# Fitting a minibinder to a GAF domain

How can a small helical protein grip a surface that is partly greasy and partly charged? This site, on a GAF domain-containing protein from Pseudomonadota, mixes valines and leucines with arginines, acidic residues and hydroxyl groups, mostly on helices. A binder has to cover the hydrocarbon without stranding polar groups away from water.

Target sequence: MHPVYEWHAAPLPADEAKRLQLLRSLDLLDTPHEEVFDRVTRVVAELLQVPVALVSLVDEHRQWFKSRLGLDVCETARDVSFCAYALHSERLLLVEDTHADARFAGNPLVTGAPHVRFYAGVPLRSSGGFVLGTLCAIDTKPRRLSASTQAALCDLAATVEREIVQREAARETREI

Starting binder, 65 residues: MSEKHKKYMEKFKKKAEKLNMKELVKMLKKIAKEEEDGQDYVAAAIAYLKRKGQLDELIYEVDSL

The predicted pose of the binder on its target:
Amino acid sequence: MHPVYEWHAAPLPADEAKRLQLLRSLDLLDTPHEEVFDRVTRVVAELLQVPVALVSLVDEHRQWFKSRLGLDVCETARDVSFCAYALHSERLLLVEDTHADARFAGNPLVTGAPHVRFYAGVPLRSSGGFVLGTLCAIDTKPRRLSASTQAALCDLAATVEREIVQREAARETREI
Amino acid sequence: MSEKHKKYMEKFKKKAEKLNMKELVKMLKKIAKEEEDGQDYVAAAIAYLKRKGQLDELIYEVDSL
Repeated sequence: MHPVYEWHAAPLPADEAKRLQLLRSLDLLDTPHEEVFDRVTRVVAELLQVPVALVSLVDEHRQWFKSRLGLDVCETARDVSFCAYALHSERLLLVEDTHADARFAGNPLVTGAPHVRFYAGVPLRSSGGFVLGTLCAIDTKPRRLSASTQAALCDLAATVEREIVQREAARETREI
Repeated sequence: MSEKHKKYMEKFKKKAEKLNMKELVKMLKKIAKEEEDGQDYVAAAIAYLKRKGQLDELIYEVDSL
């Protein structure tokens, strides 16, 4: 039995039902890996030198990884996800040390495997402004990210976001 | 930006004029792995290549090595 630590699931964003409807309409969830997303997670891992890089989509009860590098599971419960907190971030959620952050210090992904110590997650927005998930970098060691490195992660996330927006536009054309 | 980082960017810009993207990516992977300030140097390079319209080419070439 794991002790209950003071951690809490992230609050739901506004218009959660519409956000989920859009997310599910994009044919991203539960689909095979695609190079357009995997190239970006490889850049994050290789050039920012982190062991884990993900494109994470936040579904109703889970986060599901459209792209994953360095992690053997394809999803976790939403309640334990850091990405669910990033849904509320304007630019990015940066947790330089989970042990120093009351939101996450007791989180099961911190106290148990994979023992997350560092998280940086950039929200991925639809054209209508709904945050569907994140491009994120994760480490088992604390890290500091300079403003320039944060900007680089945001620029990489913009390429993922562009792909999502293109799919959204393509689906809207089919429905006209 | 520090004087050290400014000198790095001047050197990087000169190399970017001479090297193809595959060669630049090899250099950036080495910098990322070996240099103490490597993440900041790589971040500056990403910003520069984005301004040149070459970020997609960078992403493609990291995958292809």

All structures and binding outcomes here are computer predictions, not measurements. Every mutation is in the binder, and each mutant is compared with the baseline, the best design so far.

## 1. Asp40 to Glu, Val62 to Arg

Q: Does pairing Asp40 to Glu with Val62 to Arg improve predicted binding, or is it a liability?

A: It's a serious liability. Val62, on binder helix 4, rests against the target's Val43 and Leu47, whereas arginine finds no lasting partner. The binder also loses Ile59's contact with target Val43 and Asp63's salt bridge to target Arg42. Glu40, on helix 3, keeps hydrogen bonds to target Ser146 and Thr149 and adds Ser148. A charge on the greasy patch is the likelier culprit, though two mutations leave that unproven.

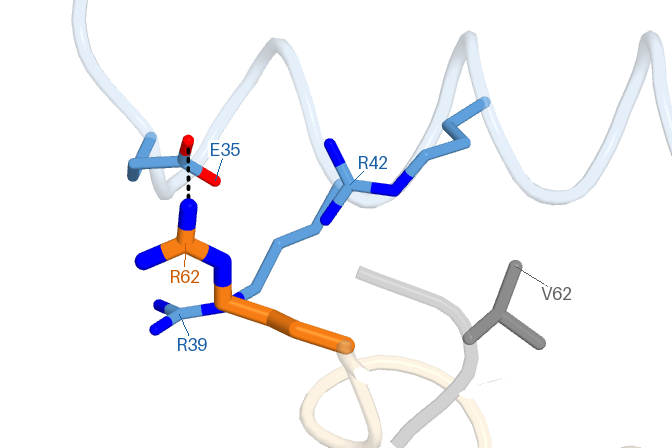
Val62 to Arg near target Glu35, Arg39 and Arg42, with the old binder laid onto the new pose (old side chain gray, new orange, target blue). These views use one predicted model apiece and draw its polar contacts as dashes; the text goes by what most predictions agree on, which may be fewer bonds.

## 2. Asp40 to Glu, Ala43 to Tyr

Q: True or false: Asp40 to Glu with Ala43 to Tyr would boost predicted affinity.

A: False; predicted affinity falls steeply. Ala43, on helix 3, sits against target Ser148 and Thr149. Tyrosine touches Ser148 and Ala152 instead, while Glu40 trades the hydrogen bond to Thr149 for one to Ser148. The ring may be too bulky for this spot.

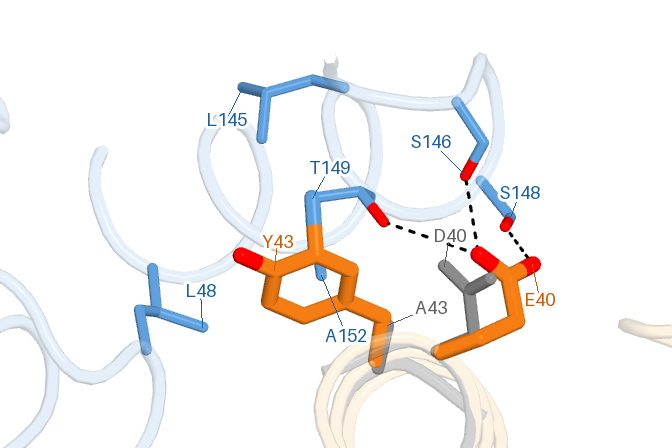
Ala43 to Tyr and Asp40 to Glu beside target Ser146, Ser148, Thr149 and Ala152.

## 3. Ile59 to Met

Q: How should Ile59 to Met rank against the baseline in modelled binding?

A: Far below it. Ile59, on helix 4, nestles among target Arg39, Val40, Val43, Leu156 and Thr159. Methionine reaches the same residues, and only the neighbouring Tyr60 loses its hold on target Arg39. The contacts hardly explain so large a drop; perhaps branched isoleucine fits more snugly than a flexible chain.

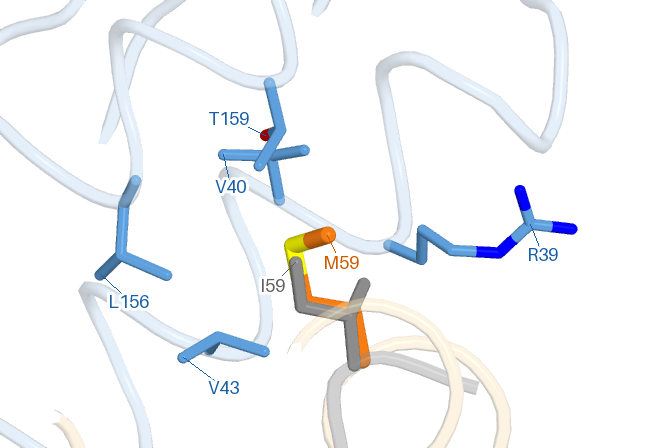
Ile59 to Met among target Arg39, Val40, Val43, Leu156 and Thr159.

## 4. Leu55 to Tyr

Q: What would you expect Leu55 to Tyr to do to binding strength, if anything?

A: Probably weaken it greatly. Leu55, on helix 4, lies against target Asp155 and Thr159. With tyrosine there, the binder has no reliable predicted placement, so new contacts cannot be read. The ring plausibly needs more room than leucine does.

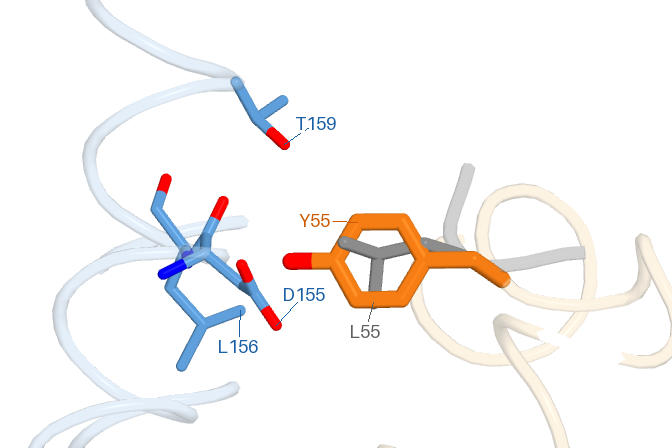
Leu55 to Tyr near target Asp155, Leu156 and Thr159.

## 5. Leu55 to Lys, Leu58 to Ile

Q: Does Leu55 to Lys with Leu58 to Ile help predicted binding, or hurt it?

A: It hurts badly, and the docking becomes uncertain. Lysine could in principle pair with target Asp155, but nothing suggests a benefit. Leu58, also on helix 4, normally meets target Leu47, and isoleucine branches closer to the backbone. Either mutation could be responsible.

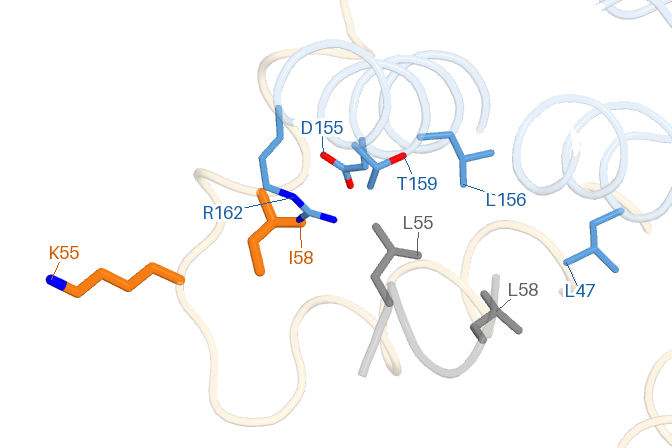
Leu55 to Lys and Leu58 to Ile, laid onto the baseline pose near target Leu47, Asp155 and Thr159.

## 6. Leu55 to Gly

Q: True or false: Leu55 to Gly would raise predicted affinity.

A: False; it drops sharply, again without a dependable pose. Glycine removes the side chain that covers target Asp155 and Thr159, and it tends to loosen helices. Excess bulk therefore cannot be the only way to fail here.

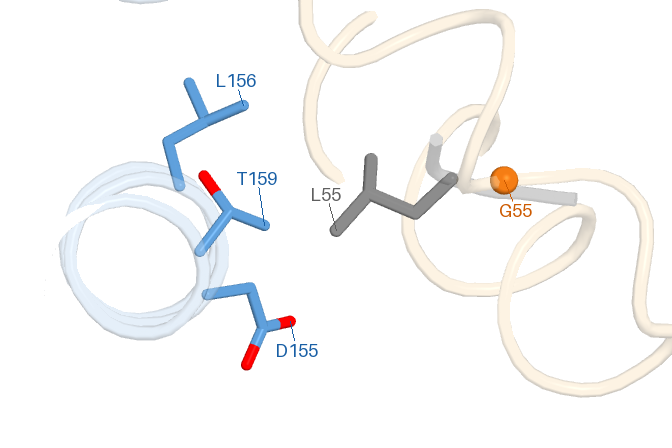
Leu55 to Gly, laid onto the baseline pose near target Asp155, Leu156 and Thr159.

## 7. Ala43 to Phe

Q: Where should Ala43 to Phe rank against the baseline in predicted binding?

A: Far below. Alanine's close fit against target Ser148 and Thr149 gives way to an uncertain arrangement. Phenylalanine lacks tyrosine's hydroxyl and comes with no second mutation, which points toward the ring itself as the trouble.

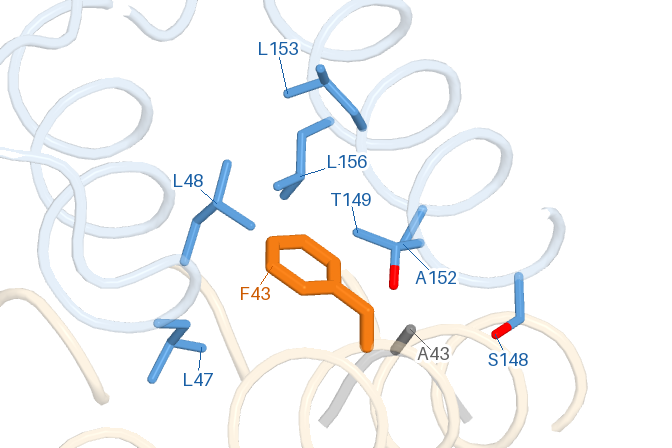
Ala43 to Phe near target Leu47, Ser148, Thr149 and Ala152.

## 8. Ala43 to Leu

Q: What effect, if any, would you expect Ala43 to Leu to have on binding?

A: Probably a severe weakening. No trustworthy complex emerges. Even without a ring, leucine seems too large for the space that alanine's methyl group fills beside target Ser148 and Thr149.

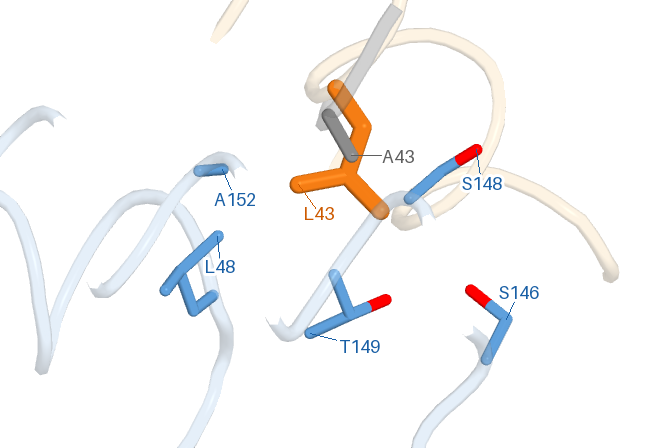
Ala43 to Leu near target Ser148, Thr149 and Ala152.

## 9. Leu55 to Asn

Q: Is Leu55 to Asn a predicted improvement, or a liability?

A: A major liability, leaving the binder's position unresolved. Asparagine is near leucine in size but polar. Taken with the other substitutions, this suggests that the surface at target Asp155 and Thr159 prefers a medium-sized nonpolar partner, despite its own polar groups.

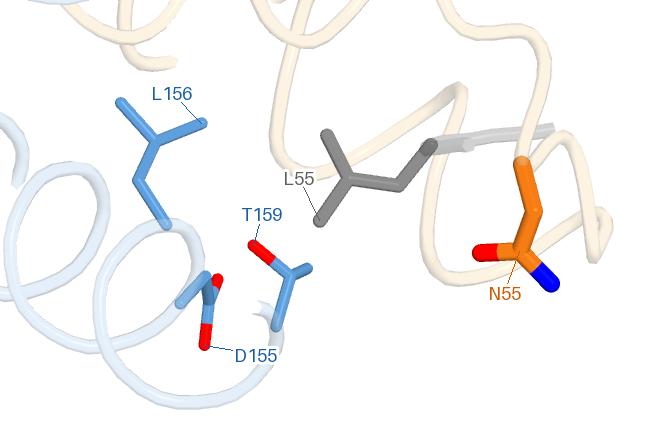
Leu55 to Asn, laid onto the baseline pose near target Asp155, Leu156 and Thr159.

## 10. Ala43 to Gln

Q: True or false: Ala43 to Gln would strengthen modelled binding.

A: False; modelled binding is much weaker. Glutamine still touches target Ser148 and Thr149 and even hydrogen-bonds to Ser148. The binder's Gln39 also gains a bond to the backbone of target Leu47, but its Asp40 loses both bonds to target Ser146 and Thr149. A larger residue at 43, polar or not, apparently disturbs the seating of helix 3.

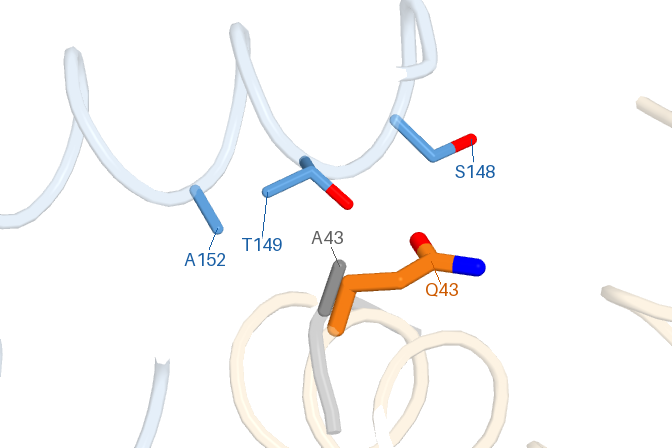
Ala43 to Gln beside target Ser148, Thr149 and Ala152.

## 11. Asp40 to Glu, Asp63 to Glu

Q: How should Asp40 to Glu with Asp63 to Glu rank in predicted binding?

A: About level with the baseline, which stays. Asp63, near the end of helix 4, forms salt bridges with target Arg39 and Arg42 but lies close to the like-charged target Glu35. Glu63 only grazes Arg42, while Glu40 bonds to target Ser146 and Ser148. The bridges may be worth little, or the mutations may offset each other.

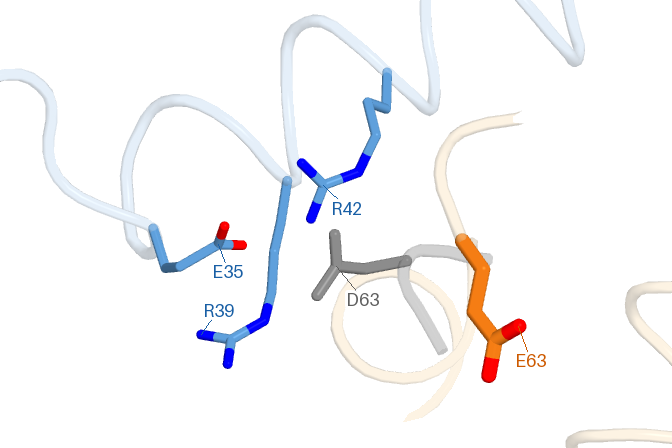
Asp63 to Glu near target Glu35, Arg39 and Arg42.

## 12. Asp40 to Glu, Ile46 to Ala

Q: What would you expect Asp40 to Glu with Ile46 to Ala to do to binding?

A: Probably little, so the baseline stands. Ile46, on helix 3, leans on target Ala152, which alanine scarcely reaches. Glu40 bonds only to target Ser146. The binder's His5 gains a hydrogen bond to target Ser148, while its Lys29 loses a salt bridge to target Glu46. Gains and losses may roughly cancel.

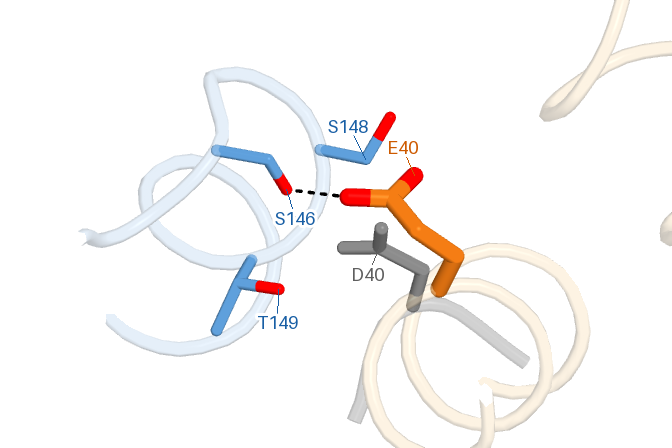
Asp40 to Glu beside target Ser146, Ser148 and Thr149.

## 13. Asp40 to Glu

Q: Does Asp40 to Glu alone improve predicted binding, or is it a liability?

A: It improves predicted binding and becomes the new baseline. Aspartate bonds to target Ser146 and Thr149; glutamate, one carbon longer, bonds to Ser146 and Ser148. The extra reach may let it meet these hydroxyls more comfortably. In hindsight, Val62 to Arg and Ala43 to Tyr probably drive their mutants' steep losses, and Asp63 to Glu and Ile46 to Ala probably each cancel this gain.

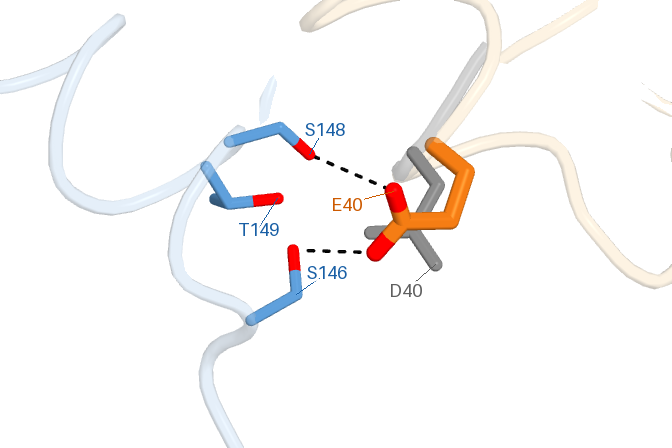
Asp40 to Glu beside target Ser146, Ser148 and Thr149.

## 14. Gln39 to Gly, Asp63 to Ser

Q: True or false: Gln39 to Gly with Asp63 to Ser would boost predicted affinity.

A: True, predicted affinity rises, and both mutations join Glu40 in the baseline. Gln39, on helix 3, touches target Thr149 in the preceding baseline, while glycine just brushes it. Ser63 gives up the salt bridges but rests on target Arg39 and puts no negative charge near target Glu35. The binder's His5 now hydrogen-bonds to target Ser148 in place of Glu40.

Less repulsion or a resettled helix 3 could explain the gain, and neither mutation can be credited alone. Since Glu63 also avoids target Glu35 without an apparent benefit, relief of repulsion is unlikely to be the whole story.

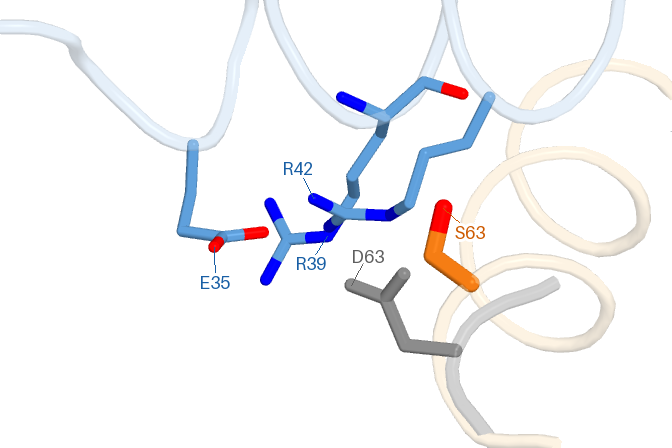
Asp63 to Ser near target Glu35, Arg39 and Arg42.

## 15. Lys29 to Gln, Val42 to Tyr

Q: How should Lys29 to Gln with Val42 to Tyr rank in modelled binding?

A: Roughly level with the baseline, so neither mutation is kept. Lys29, on helix 2, touches target Glu46, and glutamine adds a hydrogen bond to it. Val42, on helix 3, meets target Leu47; tyrosine also reaches target Val43 and bonds to Glu46. However, the binder's Ala32 and Leu58 lose target Leu47, and its Leu55 loses target Thr159. The new contacts seem to come at the expense of existing packing.

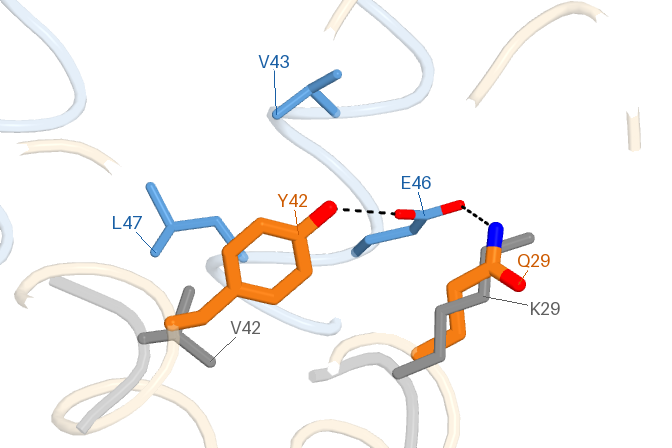
Val42 to Tyr and Lys29 to Gln beside target Val43, Glu46 and Leu47.

## What this target wants

The best design is mutant 14, carrying Gln39 to Gly, Asp40 to Glu and Asp63 to Ser. It has a confidently modelled interface and is predicted to bind far better than the starting binder.

Final binder: MSEKHKKYMEKFKKKAEKLNMKELVKMLKKIAKEEEDGGEYVAAAIAYLKRKGQLDELIYEVSSL

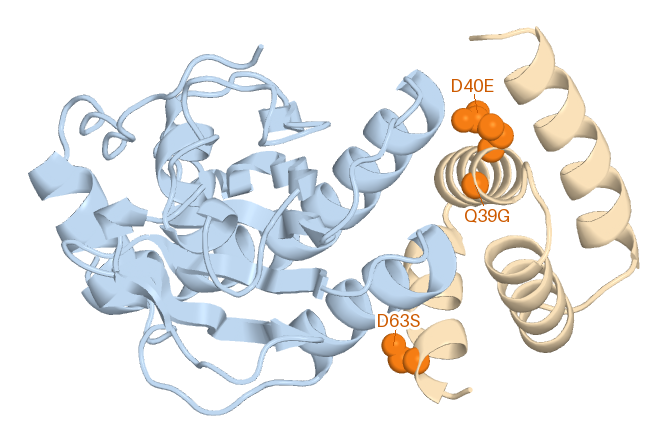
The final complex, with the target pale blue, the binder pale orange and the side chains that differ from the start as orange spheres.

The predictions favor a closely fitted aliphatic face on binder helix 4: Leu55 against target Asp155 and Thr159, Ile59 among target Val40, Val43 and Leu156, and Leu58 and Val62 over target Leu47. On helix 3, they favor a small Ala43 beside target Ser148, Glu40 reaching target Ser146, and probably Ile46 against target Ala152.

Among the charged contacts, the binder's Lys50 and Asp56 keep salt bridges to target Asp155 and Arg162, though neither is tested by mutation. The bridges from position 63 appear dispensable, at least when Ser63 accompanies Gly39.

The predictions argue against enlarging Ala43, replacing Leu55 with something aromatic, polar or tiny, swapping Ile59 for methionine, or putting arginine at binder position 62. On this surface, preserving the fit appears to matter more than adding hydrogen bonds.